Q: A glutamate on one of the target's helices meets both a serine and an arginine of the starting nanobody. What are the two proteins?

The target, a FlgN family protein from Shewanellaceae: MTNLSQLISSQHQVLTELKELISQEKQALHAQQADVLLSLASTKANLLASLKQNDEIIAQQPDLALLKTDPELSQQVANTKQLLAECQQLNAENESLIELSLASLNRFSQALQVSRNSSSLTYDGKGKTSSISTLGNNLKA

The starting nanobody: QVQLQESGGGLVQAGGSLRLSCAVSGIALSKLSVYWYRQAPGKQRELVAIIFRGGRILYADSAKGRFTISRDNTKNTVYLQMDNLKPEDTAVYYCNALRGSDSYWGQGTQVTVSS

A: That glutamate is the target's E20, in a mostly helical site. Numbering is sequential along each chain, not an antibody scheme. Every structure and binding change here is computed, not measured. Substitutions are in the nanobody, and each design is compared with the parent, the best so far.

Q: F52 in CDR2 rests against the target's E17. Is F52I predicted to hold on as well as before?

A: No, far less well, with no reliable pose. Isoleucine probably cannot replace the ring's broad surface.

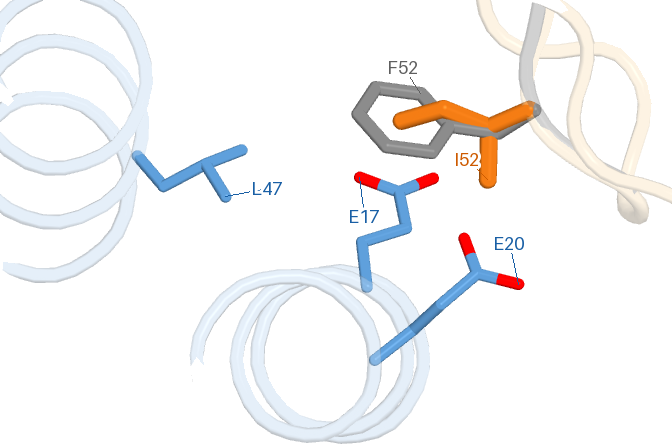
F52I on the parent's pose near E17, E20 and L47, with old side chains gray, new ones orange and target residues blue throughout. In every panel, a dashed line is a polar contact in that particular model; the text goes by what most predictions agree on, which may be fewer bonds.

Q: Next come I50L, F52Y, L98E and S103Y. On the target, I50 touches T43, F52 touches E17, L98 touches E20 and Q24, and S103 hydrogen-bonds to Q24. Do they improve or spoil predicted binding?

A: They spoil it badly, leaving no trustworthy pose. E98 might repel E20, but no substitution is isolated.

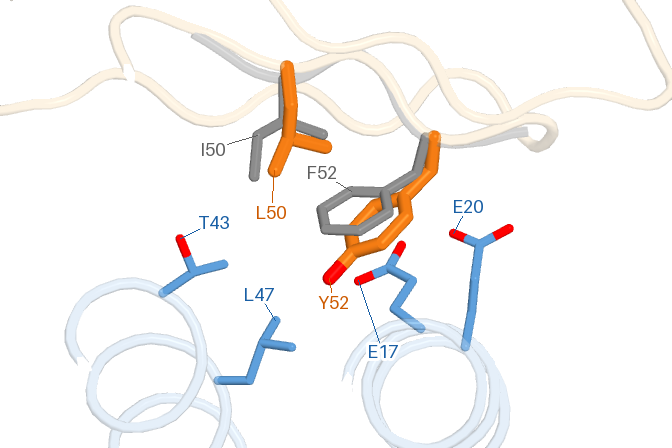
F52Y and I50L on the parent's pose, near target E17, E20, T43 and L47.

Q: L98 in CDR3 lies against the target's E20 and Q24. Is L98N predicted to strengthen or weaken binding?

A: To strengthen it, so this becomes the parent. N98 touches Q24, and the nanobody's Y37 moves from target S39 to V36. Leucine may be slightly bulky for this polar spot.

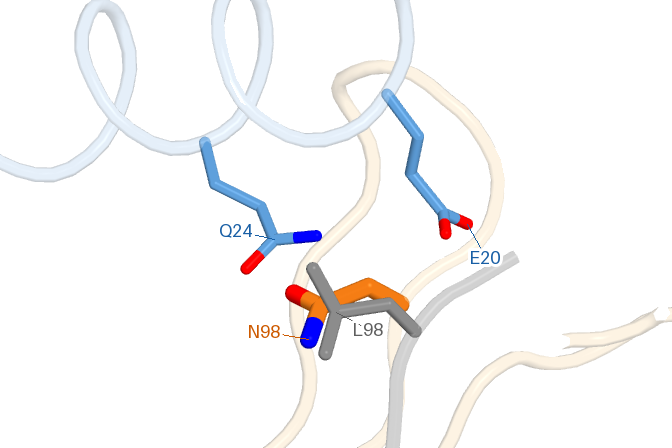
L98N beside target E20 and Q24.

Q: S103 in CDR3 now only grazes the target's Q27. Would S103N outcompete the parent?

A: No, it is expected to lose heavily, and no convincing pose emerges. So faint a contact does not explain that.

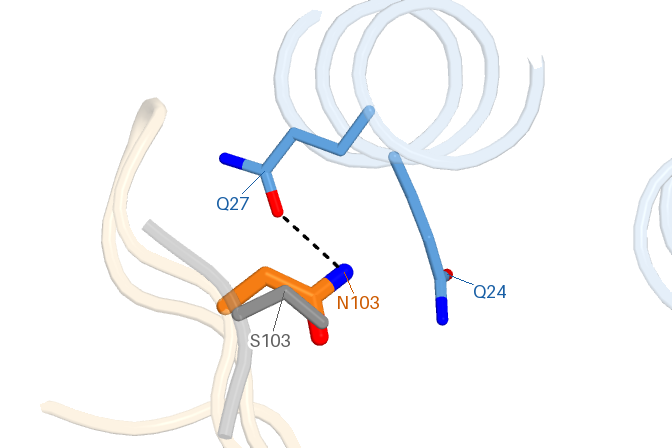
S103N beside target Q24 and Q27.

Q: S33 hydrogen-bonds to the target's E20 and Y35 leans on Q24, while L58 brushes T43, N46 and L47, and S101 brushes S23 and Q27. What do S33G, Y35N, L58N and S101G do together?

A: They greatly loosen the modelled interaction, and the pose becomes uncertain. Losing both a hydroxyl and a ring in CDR1 may matter, though the blame cannot be assigned.

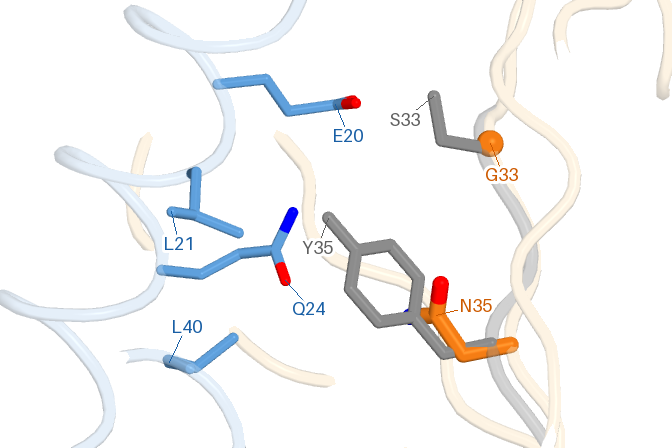
Y35N and S33G on the parent's pose, near target E20, L21, Q24 and L40.

Q: R56 in CDR2 lies along the target's E17 in a salt bridge. Would R56T tighten or loosen the predicted grip?

A: Loosen it sharply, with no dependable pose. Threonine presumably lacks the reach and charge this acidic patch favors.

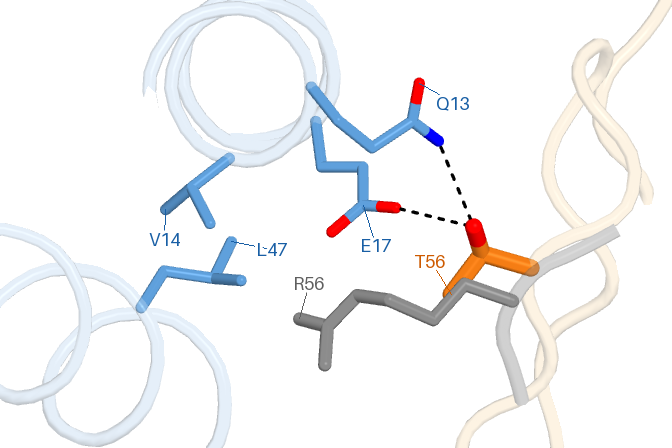
R56T near target Q13, V14, E17 and L47.

Q: S33 in CDR1 hydrogen-bonds to the target's E20. Does S33T hold on as well?

A: No, it is predicted to hold less well. The bond survives but the pose shifts, suggesting little room for the added methyl.

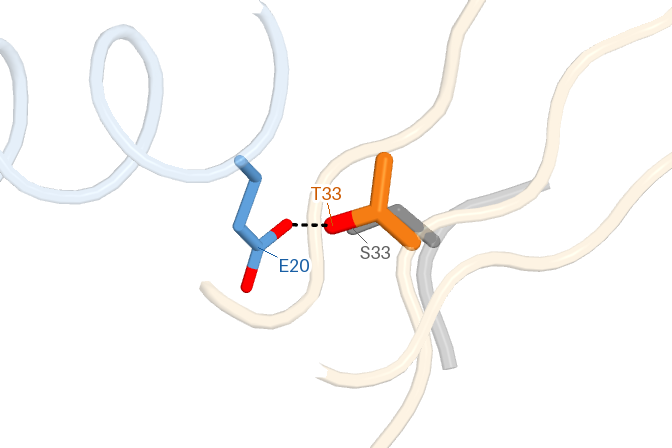
S33T beside target E20.

Q: L58 in CDR2 skims the target's T43, N46 and L47. Does L58D tend to improve or spoil binding?

A: It improves predicted binding and is carried forward. D58 sits against T43 and hydrogen-bonds to T43 and N46, whose polar groups likely suit a carboxylate better than leucine. The nanobody's Y35 also gains a bond to E20, while R56 meets target L47 and bonds to S50.

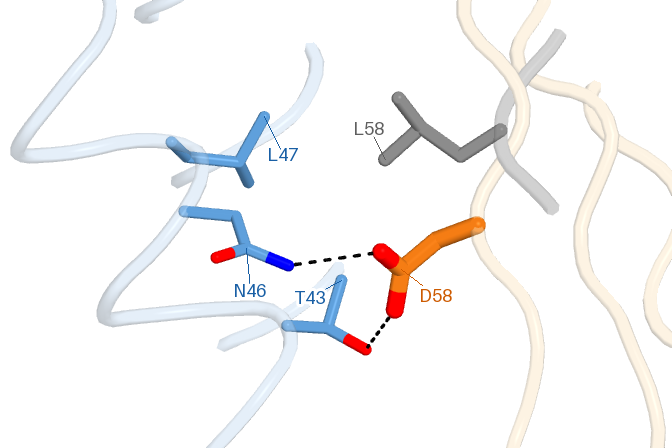
L58D beside target T43, N46 and L47.

Q: Now S33D, Y35E, G54D and D58N. S33 and Y35 bond to the target's E20, Y35 also touches Q24, G54 grazes Q13 and E17, and D58 bonds to T43 and N46. Is predicted binding stronger or weaker?

A: Weaker, in a different pose. D33 and E35 bond to the target's H30, E35 pairs with K26, N58 bonds to the backbone of L100, and D54 finds no lasting partner. The added acids may be repelled from E17 and E20.

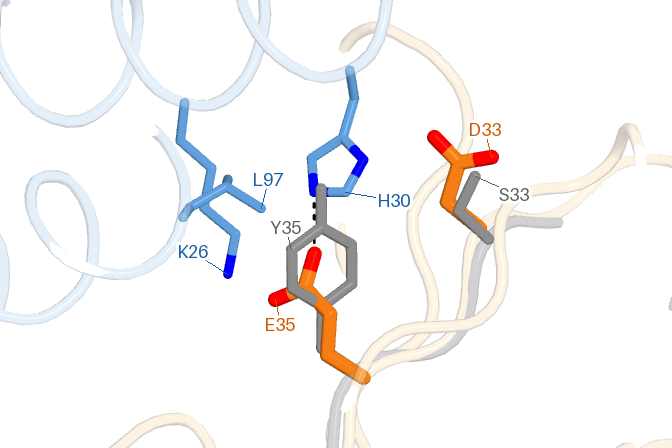
Y35E and S33D, with the parent laid onto the new pose, near target K26, H30 and L97.

Q: Y35 contacts the target's E20 and Q24, as does N98. F52 touches E17, T43 and L47, and R56 meets L47 and S50. Would a design with Y35H, F52W, R56T and N98T outcompete the parent?

A: No, it is predicted to lose by far, without a credible pose. R56T is harmful alone in an earlier parent and may be enough here.

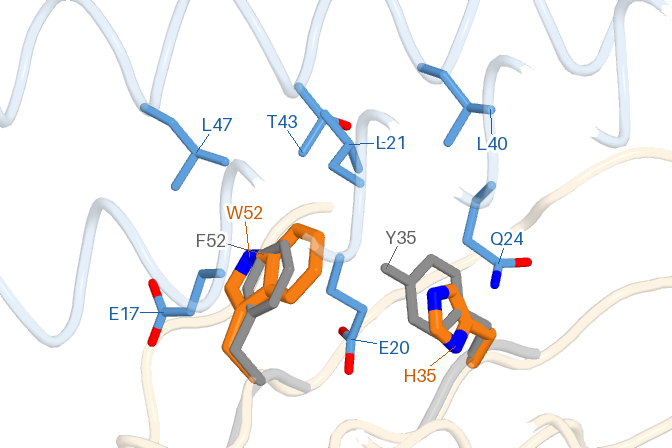
F52W and Y35H on the parent's pose, near target E17, E20, L21, Q24, L40, T43 and L47.

Q: S101 in CDR3 lightly touches the target's S23 and Q27. What does S101H do to the interaction?

A: It loosens it, by prediction. H101 only brushes S23, so the ring seems to add bulk without gaining a partner.

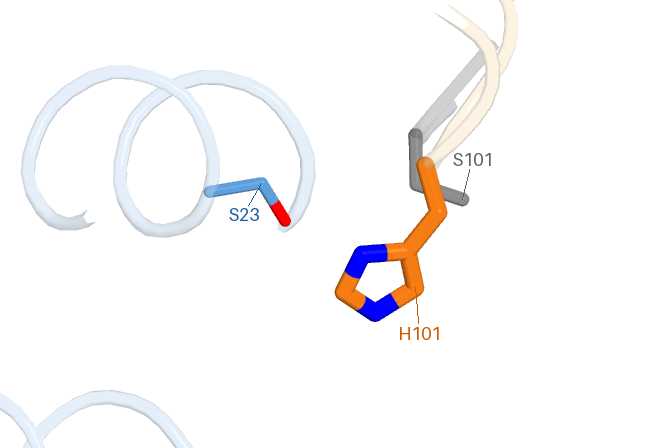
S101H beside target S23.

Q: L32 in CDR1 has no stable target contact. N98 touches the target's E20 and bonds to Q24, S101 skims S23 and Q27, and S103 skims Q24. Would L32V, N98V, S101T and S103N tighten or loosen the grip?

A: Tighten it in the model, giving a new parent. V98 packs against E20 and Q24, and N103 bonds to Q24, while V32 and T101 contact much as their predecessors do. Y35 trades its E20 bond for packing on L21, R53 reaches T16, and G54's backbone bonds to E17. No single substitution earns the credit, but S103N fares badly alone earlier, so its effect probably depends on its surroundings.

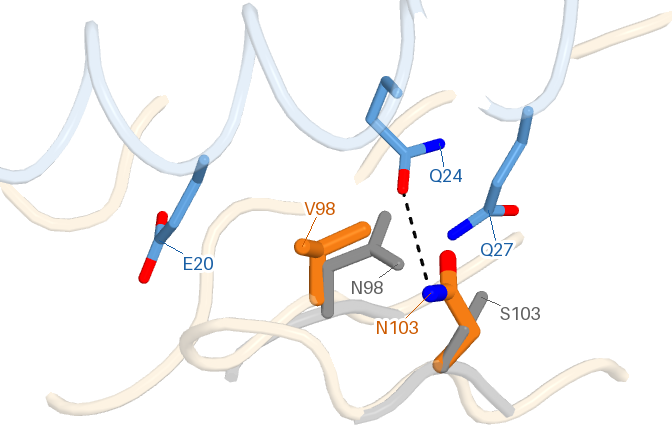
N98V and S103N beside target E20, Q24 and Q27.

Q: I50 in CDR2 sits against the target's T43. Does I50N hold on as well?

A: No, its predicted hold is far weaker. N50 hardly reaches T43, which suggests that nonpolar bulk matters here.

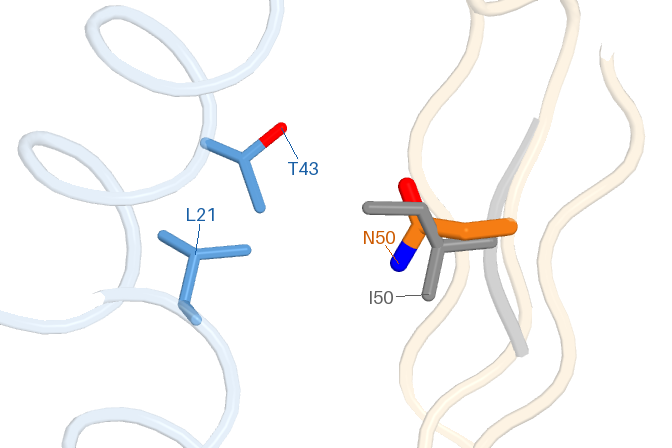
I50N near target L21 and T43.

Q: Y35 in CDR1 covers the target's L21 and Q24. Does Y35L improve or spoil predicted binding?

A: It spoils it severely, and no pose is reliable. Leucine is probably too short to span both residues.

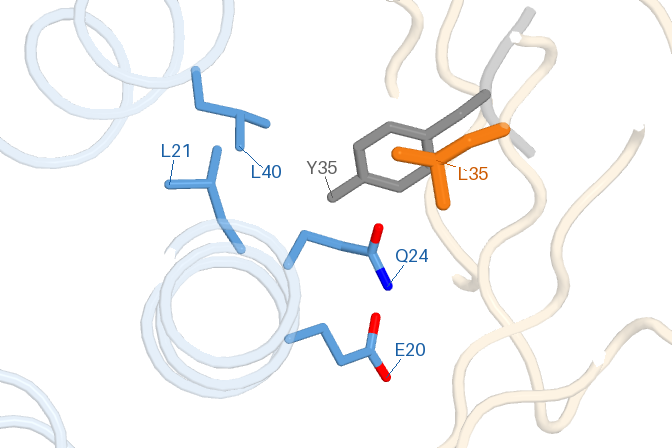
Y35L near target E20, L21, Q24 and L40.

Q: Y35 touches the target's L21 and Q24, and F52 touches E17, L21, T43 and L47. R53 lies on Q13 and T16 and pairs with E20, while N96 bonds to Q24. Are Y35H, F52Y, R53H and N96W predicted to strengthen or weaken binding?

A: To weaken it greatly, leaving the pose unresolved. Losing the salt bridge or crowding Q24 could contribute, but the causes cannot be separated.

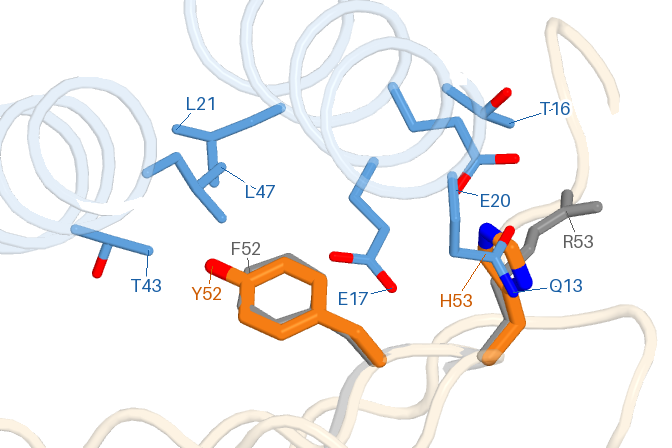
F52Y and R53H on the parent's pose, near target Q13, T16, E17, E20, L21, T43 and L47.

Q: Which design is best overall?

A: The one carrying L32V, L58D, L98V, S101T and S103N. It is predicted to bind far better than the start, with moderate confidence in its interface.

Its sequence: QVQLQESGGGLVQAGGSLRLSCAVSGIALSKVSVYWYRQAPGKQRELVAIIFRGGRIDYADSAKGRFTISRDNTKNTVYLQMDNLKPEDTAVYYCNAVRGTDNYWGQGTQVTVSS

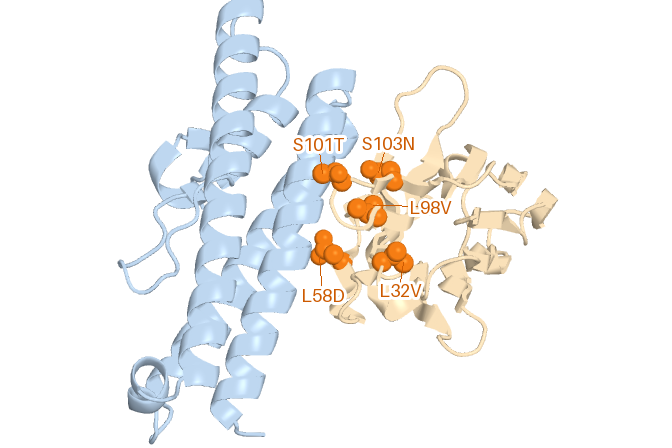
The final complex, with the target pale blue, the nanobody pale orange and side chains that differ from the start as orange spheres.

Q: What does this target want from a binder?

A: The predictions favor a nonpolar center, with the nanobody's Y35, I50 and F52 covering the target's L21, T43 and L47. Around it, they favor R53 and R56 facing E20 and E17, a small S33 bonding to E20, and D58 bonding to T43 and N46. In CDR3, a compact residue at 98 suits E20 and Q24, and N96 and N103 bond to Q24, though N103 is favored only alongside other substitutions.

They argue against removing the rings at 35 and 52, replacing I50 with asparagine, losing R56 or enlarging 33, and against histidine at 101. Acids facing E17 and E20 also look risky, though that evidence comes only from combined substitutions.